Researcher: The target is a transcriptional regulator from Pseudoalteromonas.

Target sequence: MDINLNNFEELALPILNKLAQNFPTFLGASALICEGENKKETDESKDVLSILQNQDLIFCNNQSCFQLTATGTKLFNCSVTKSLKHKIKDTAEKDASL

Starting binder: SPLIISERALGRIYLRVIGDQYGISREIVDAVIEVLEEGEGSDEEIEEEIRAIVRRLSPAQRNAIITAARAIRKRLAA

Predicted structure:
Amino acid sequence: MDINLNNFEELALPILNKLAQNFPTFLGASALICEGENKKETDESKDVLSILQNQDLIFCNNQSCFQLTATGTKLFNCSVTKSLKHKIKDTAEKDASL
Amino acid sequence: SPLIISERALGRIYLRVIGDQYGISREIVDAVIEVLEEGEGSDEEIEEEIRAIVRRLSPAQRNAIITAARAIRKRLAA
């Protein structure tokens, strides 16, 4: 696949941002790739998912859903792990208080 | 704070993608990344450093790296 920097940015950044915003929730391709206006945009977005996985920035579970890897979380200027710590703490409090 | 991927991080990812697509070793790609991130001097001086790093690559491989580096440098200068 031939991809220039602008096209890569346009396709890759929304995927990475959505995974970061929802971390650590796994998201399926349908949640990561909005309907494009045409088949070419959709196919390019699927190619970018594969590229991000090959670069070890995202990984796919056995239900074909994706999450950021540790490497992927380090791309962001703010702490994705800080958001994870809050989510882990909230889950533990819920379990303990039941 | 909002979660934002820096232009530097985008450039690293993109160059590594280009390297993999053209069968360029990660060592060479990472040396180019270092010049783009740490290099001092004019656009011409930076490009000459990159051309030295990629001199032994095929013409197609060199063109892919130079084209990508120019795009990244333009983005970083903006």

Modeller: Every structure and outcome here is a computed prediction, not an assay result.

Researcher: The first trial puts histidine in place of binder Leu10, which touches target Leu5, Phe8 and Glu9, and tyrosine in place of Arg75, which touches target Leu5, hydrogen-bonds to Asn6 and salt-bridges to Glu9. Might this variant bind more poorly?

Modeller: Yes, far poorer binding is expected, so the starting design remains the reference. Both new residues hydrogen-bond to target Glu9, but the salt bridge and the Asn6 bond disappear. Losing those, or putting polar histidine among hydrophobic side chains, could be responsible.

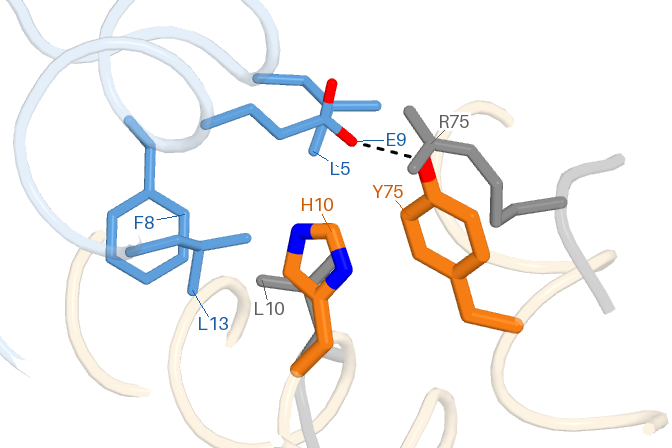
Histidine in place of Leu10 and tyrosine in place of Arg75, with old side chains gray, new ones orange, and target Leu5, Phe8, Glu9 and Leu13 blue. Each close-up shows one of several predicted models, with close polar atoms joined by dashes; the text goes by what most predictions agree on, which may be fewer bonds.

Researcher: Categorise valine in place of binder Pro2, a loop residue that grazes target Asn77.

Modeller: Affinity-reducing, in the prediction. Valine makes no lasting contact, and binder Leu3 loses target Phe76. Valine may seat this loop less well.

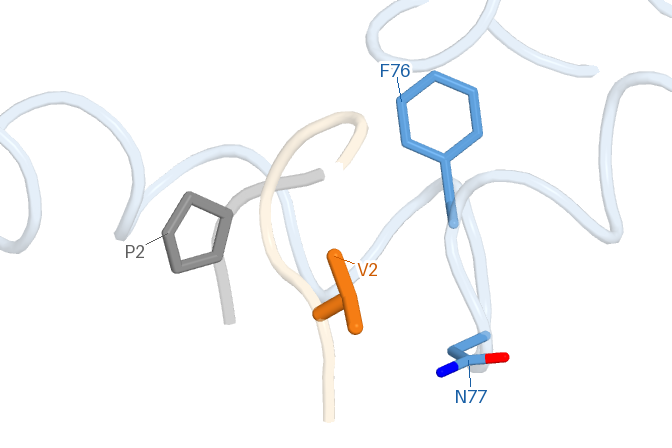
Valine in place of Pro2, with target Phe76 and Asn77.

Researcher: Binder Ile5, in the same loop, nestles against target Leu13, Leu16, Leu75 and Phe76. Determine whether binding rises with glutamine in its place.

Modeller: No, predicted binding falls sharply, and no reliable pose emerges. A polar amide probably finds little to hydrogen-bond with in that hydrophobic pocket.

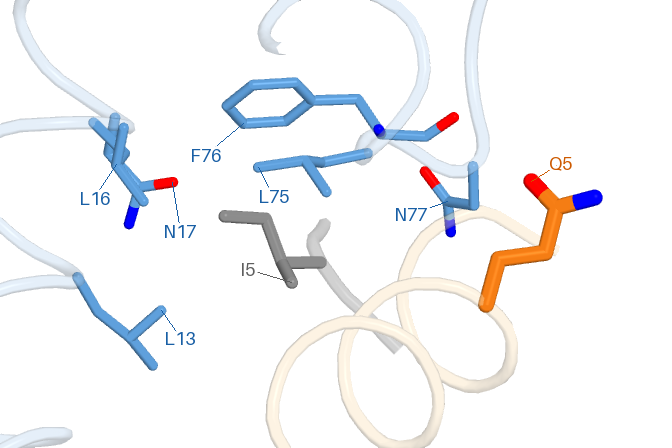
Glutamine in place of Ile5, with target Leu13, Leu16, Leu75 and Phe76.

Researcher: Explain the effect of tryptophan in place of that same Ile5, with asparagine in place of binder Arg75, the partner of target Asn6 and Glu9.

Modeller: The pair greatly impairs predicted binding and leaves the pose uncertain. Tryptophan may overfill the pocket, and asparagine cannot form a salt bridge, but their effects are not separated.

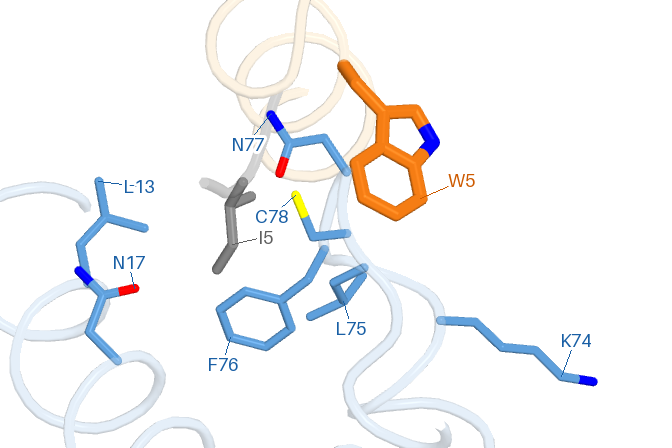
Tryptophan in place of Ile5, with target Leu13, Leu75 and Phe76.

Researcher: On the binder's first helix, Ile13 touches target Phe8, Leu57 and Leu75. Binder Tyr14 lies along target Ile3, Asn4, Leu5 and Phe8, hydrogen-bonding to the backbone of Ile3 and Leu5. Do phenylalanine in place of Ile13 and glutamine in place of Tyr14 make a better binder?

Modeller: No, a much worse one is predicted, without a dependable pose. Phenylalanine could crowd its site, while glutamine gives up a broad aromatic surface.

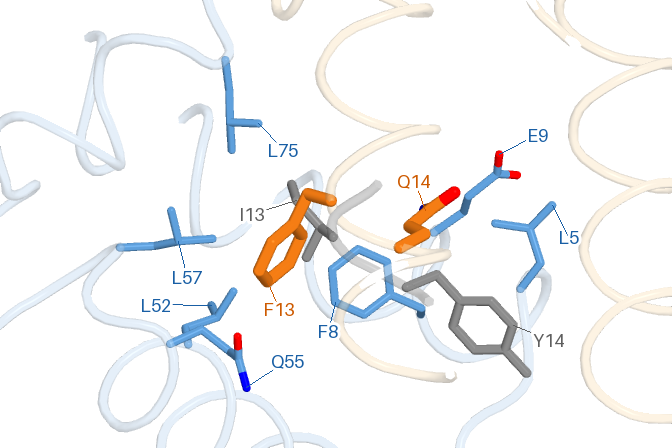
Phenylalanine in place of Ile13 and glutamine in place of Tyr14, with target Leu5, Phe8, Leu57 and Leu75.

Researcher: Might leucine in place of binder Ile5, in the pocket of target Leu13, Leu16, Leu75 and Phe76, weaken binding?

Modeller: Yes, much weaker binding is expected. Leucine keeps target Leu13 and Leu75 but loses Leu16 and Phe76. It is isoleucine's isomer, so the pocket seems to select for shape as well as hydrophobicity.

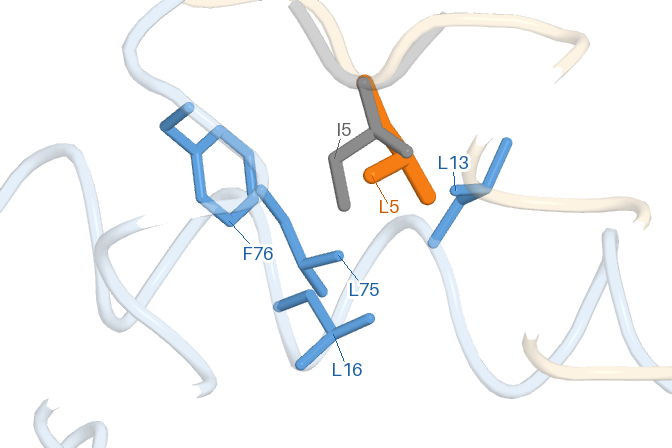
Leucine in place of Ile5, with target Leu13, Leu16, Leu75 and Phe76.

Researcher: Categorise alanine in place of binder Val17, which touches target Phe8, Ile51 and Gln55, together with arginine in place of Glu34, on the binder's second helix and without lasting target contact.

Modeller: Predicted to be affinity-enhancing, and both swaps enter the reference. Alanine retains only target Ile51, and Arg34 stays clear of the target. Binder Ile13 gains a backbone hydrogen bond to target Gln55, while binder Asp20 loses its bond there. A smaller residue may let the helix settle closer, though the charge reversal could also contribute.

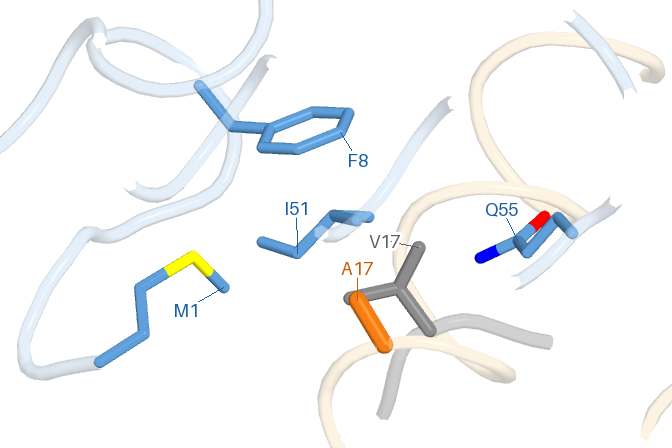
Alanine in place of Val17, with target Phe8, Ile51 and Gln55.

Researcher: Determine whether binding rises with phenylalanine in place of binder Leu10, which rests against target Leu5, Phe8 and Glu9.

Modeller: Yes, predicted binding rises, and this becomes the reference. Phenylalanine keeps those contacts and also reaches target Leu13. The larger nonpolar ring probably covers this patch more fully.

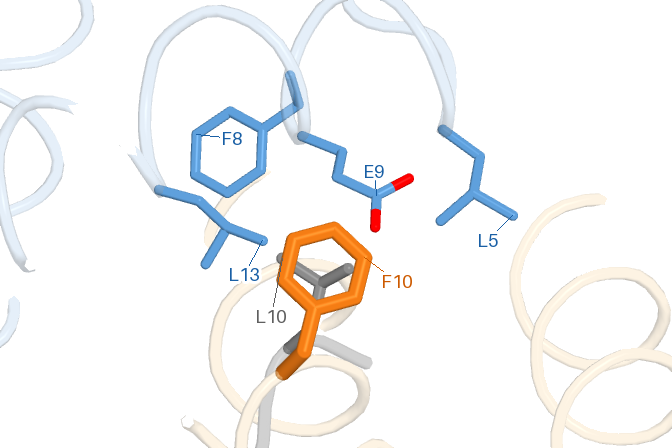
Phenylalanine in place of Leu10, with target Leu5, Phe8, Glu9 and Leu13.

Researcher: Explain the effect of valine in place of binder Ile13, beside target Phe8, Leu57 and Leu75, plus isoleucine in place of Asp20, which now only brushes target Asn54.

Modeller: They enhance predicted binding, and both join the reference. Valine preserves those contacts and the backbone bond to target Gln55, while Ile20 lies against target Ile51, Asn54 and Gln55. Replacing a little-used charge with hydrophobic contact plausibly helps, though neither swap appears alone.

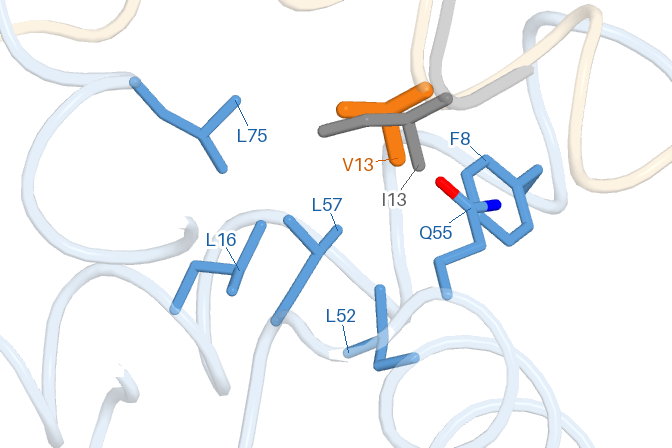
Valine in place of Ile13, with target Phe8, Gln55, Leu57 and Leu75.

Researcher: Binder Ile4 shares a backbone hydrogen bond with target Asn77. Does leucine in its place, with valine in place of the newly seated Ile20, make a better binder?

Modeller: No, the prediction is worse. The backbone bond survives, but Val20 loses target Ile51 and Gln55 and scarcely reaches Asn54. Valine may be too short, although the leucine could share the cost.

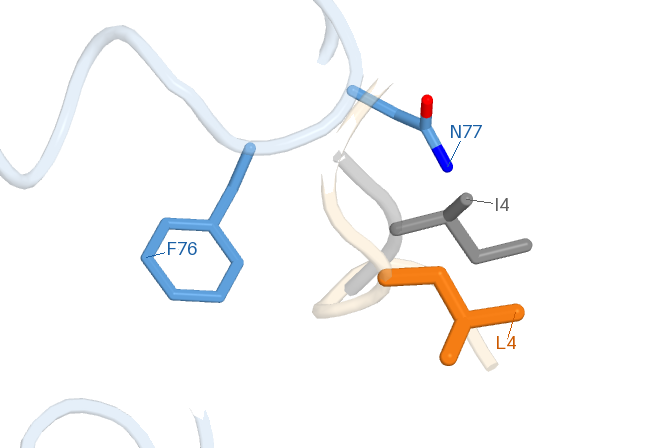
Leucine in place of Ile4, with target Phe76 and Asn77.

Researcher: Take aspartate in place of binder Phe10, over target Leu5, Phe8, Glu9 and Leu13, and glutamate in place of Ala17, now against target Phe8. Might binding be poorer?

Modeller: Yes, it is expected to be far poorer, with no trustworthy pose. Both swaps bring charge onto hydrophobic surface, and target Glu9 may also repel the aspartate.

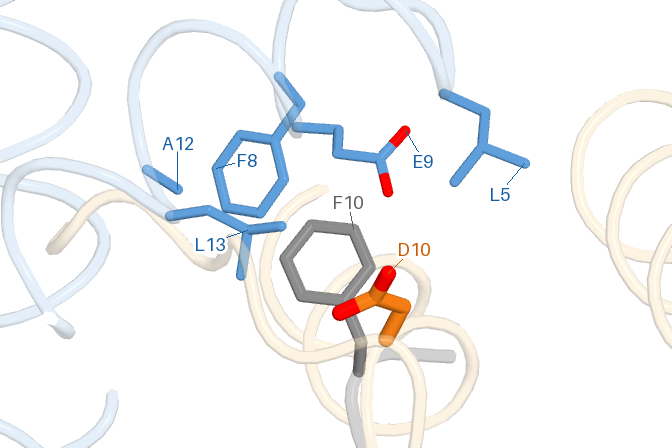
Aspartate in place of Phe10, with target Leu5, Phe8, Glu9 and Leu13.

Researcher: Categorise threonine in place of binder Ala17, next to target Phe8, with serine in place of Arg75, which engages target Leu5, Asn6 and Glu9.

Modeller: Strongly affinity-reducing, as modelled, and the placement is unresolved. Threonine adds bulk and polarity at a seemingly tight spot, and serine lacks arginine's reach and charge. Either could matter.

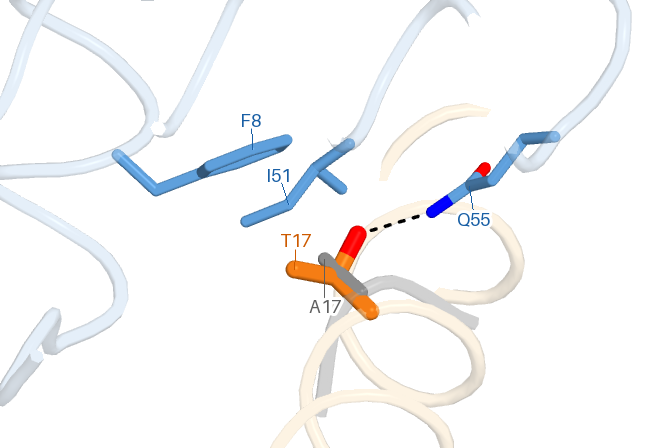
Threonine in place of Ala17, with target Phe8, Ile51 and Gln55.

Researcher: Determine whether binding rises with valine in place of binder Ala17, again by target Phe8, and phenylalanine in place of Ile18, which touches target Ile3.

Modeller: No, computed binding drops steeply, and no convincing pose is found. The starting design accommodates Val17, so the cause may be the bulkier residue at 18, or a fit that has since tightened.

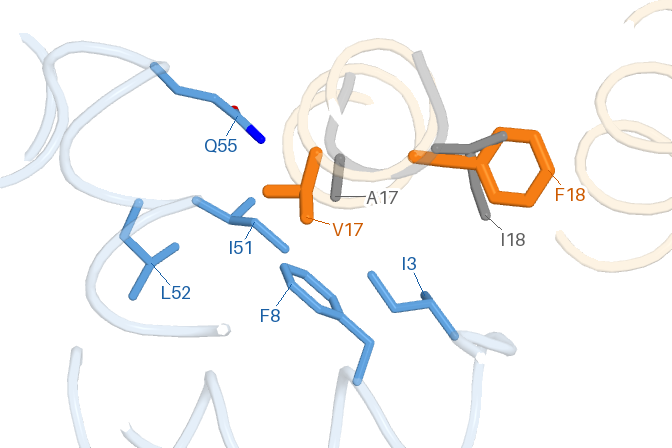
Valine in place of Ala17 and phenylalanine in place of Ile18, with target Ile3, Phe8 and Ile51.

Researcher: Explain what isoleucine in place of binder Ala17 does on its own, at that contact with target Phe8.

Modeller: It severely impairs predicted binding. Isoleucine reaches target Ile3, Phe8, Leu57 and Leu75, but the pose shifts and binder Ile5 loses target Leu16 and Leu75. The extra bulk seems to lever the binder out of position, so a gain in local contact can cost more elsewhere.

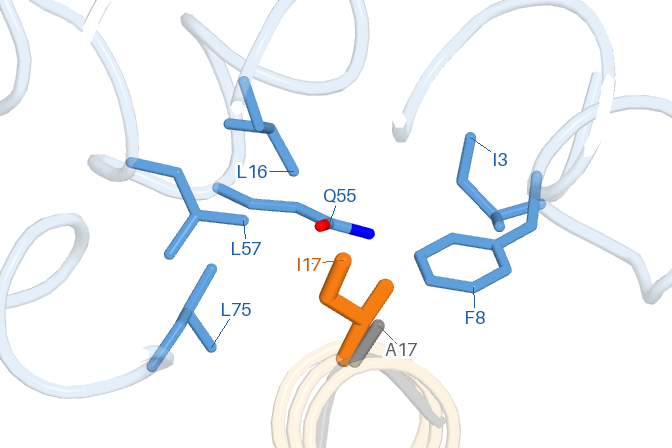
Isoleucine in place of Ala17, with target Ile3, Phe8, Leu57 and Leu75.

Researcher: Does glutamate in place of binder Pro2, at the fringe of target Asn77, make a better binder?

Modeller: No, it is predicted to be about the same, and the reference keeps proline. Glutamate also just skims Asn77. Proline therefore seems dispensable, and the contacts do not settle why valine fares worse.

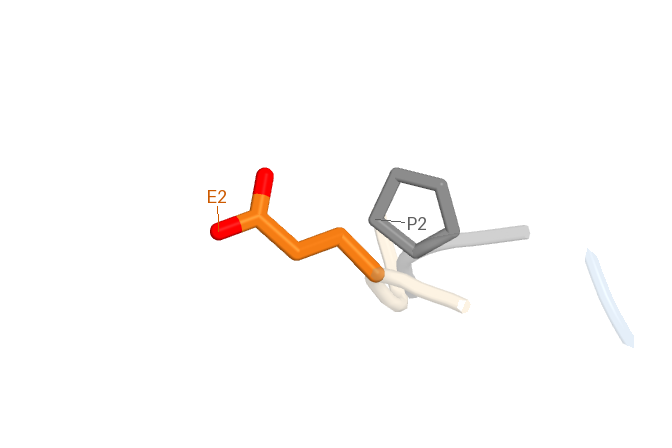
Glutamate in place of Pro2, with no target residue near enough to draw.

Researcher: Consider asparagine in place of binder Ile4, backbone-bonded to target Asn77, and tryptophan in place of Tyr14, which lines target Ile3, Asn4, Leu5 and Phe8. Might the variant bind more poorly?

Modeller: Yes, far poorer binding is expected, and the pose is doubtful. Tryptophan is larger and lacks the hydroxyl that probably bonds to the backbone of target Leu5. Asparagine might also unsettle the loop.

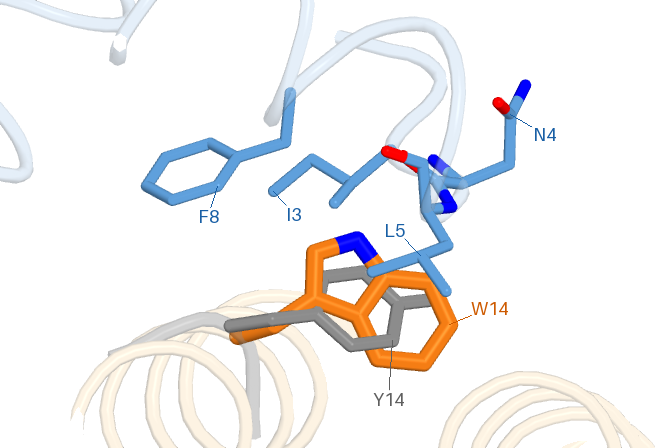
Tryptophan in place of Tyr14, with target Ile3, Asn4, Leu5 and Phe8.

Researcher: Categorise leucine in place of binder Ile5, now touching target Leu16, Leu75 and Phe76, with valine in place of Ala71, which meets target Leu5 from the fourth helix.

Modeller: Markedly affinity-reducing, by prediction. Val71 keeps its contact, but the leucine again misses target Leu16, and binder Phe10 loses target Leu13. Leucine's earlier result alone makes it the likelier cause.

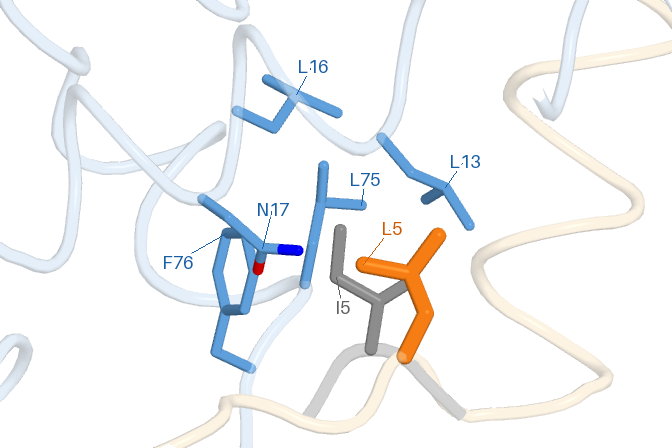
Leucine in place of Ile5, with target Leu13, Leu16, Leu75 and Phe76.

Researcher: Determine whether binding rises with histidine in place of binder Tyr22, which makes glancing contact with target Asp2.

Modeller: No, predicted binding stays roughly flat, and tyrosine is kept. Histidine has no persistent target contact, suggesting that this edge position contributes little.

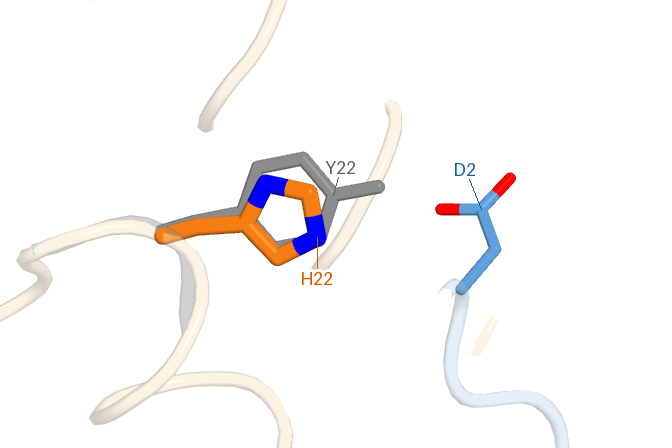
Histidine in place of Tyr22, with target Asp2.

Researcher: Explain the effect of lysine in place of binder Arg75, which touches target Leu5, hydrogen-bonds to Asn6 and salt-bridges to Glu9.

Modeller: It impairs predicted binding. Lysine keeps target Leu5 and the salt bridge but loses Asn6. Arginine's broad guanidinium group probably serves both polar partners better. The His22 variant loses that bond without a clear cost, however, so it may not be the whole explanation.

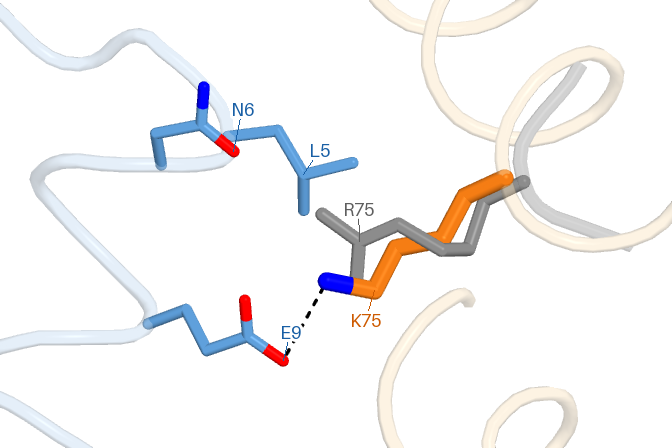
Lysine in place of Arg75, with target Leu5, Asn6 and Glu9.

Researcher: Which design comes out best overall?

Modeller: The reference carrying Phe10, Val13, Ala17, Ile20 and Arg34. It is predicted to bind far better than the start, with a confidently modelled interface.

Final binder: SPLIISERAFGRVYLRAIGIQYGISREIVDAVIRVLEEGEGSDEEIEEEIRAIVRRLSPAQRNAIITAARAIRKRLAA

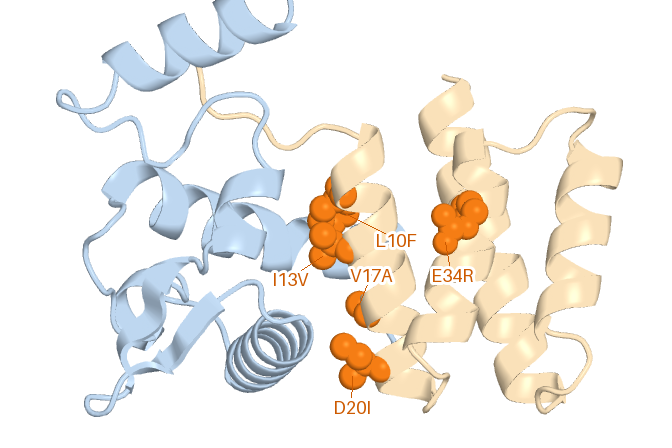
The whole final complex, with the target pale blue, the binder pale orange and side chains that differ from the start as orange spheres.

Researcher: What does this target want from a binder?

Modeller: The predictions favor closely fitted hydrophobic side chains, supported by a few polar links. In the binder's opening loop, they favor isoleucine at 5, against target Leu16, Leu75 and Phe76, beside a backbone bond from position 4 to target Asn77.

Along the first helix, they favor phenylalanine at 10, valine or isoleucine at 13, tyrosine at 14 and small alanine at 17, all surrounding target Phe8. Isoleucine at 20 extends the contact to target Ile51, Asn54 and Gln55. On the fourth helix, arginine at 75 is preferred for target Asn6 and Glu9. The evidence for 13, 14 and 20 comes only from paired swaps.

The predictions argue against polar or charged residues in the hydrophobic sites, extra bulk at 17, and assuming that similar residues are interchangeable: leucine at 5 and lysine at 75 both lower computed binding.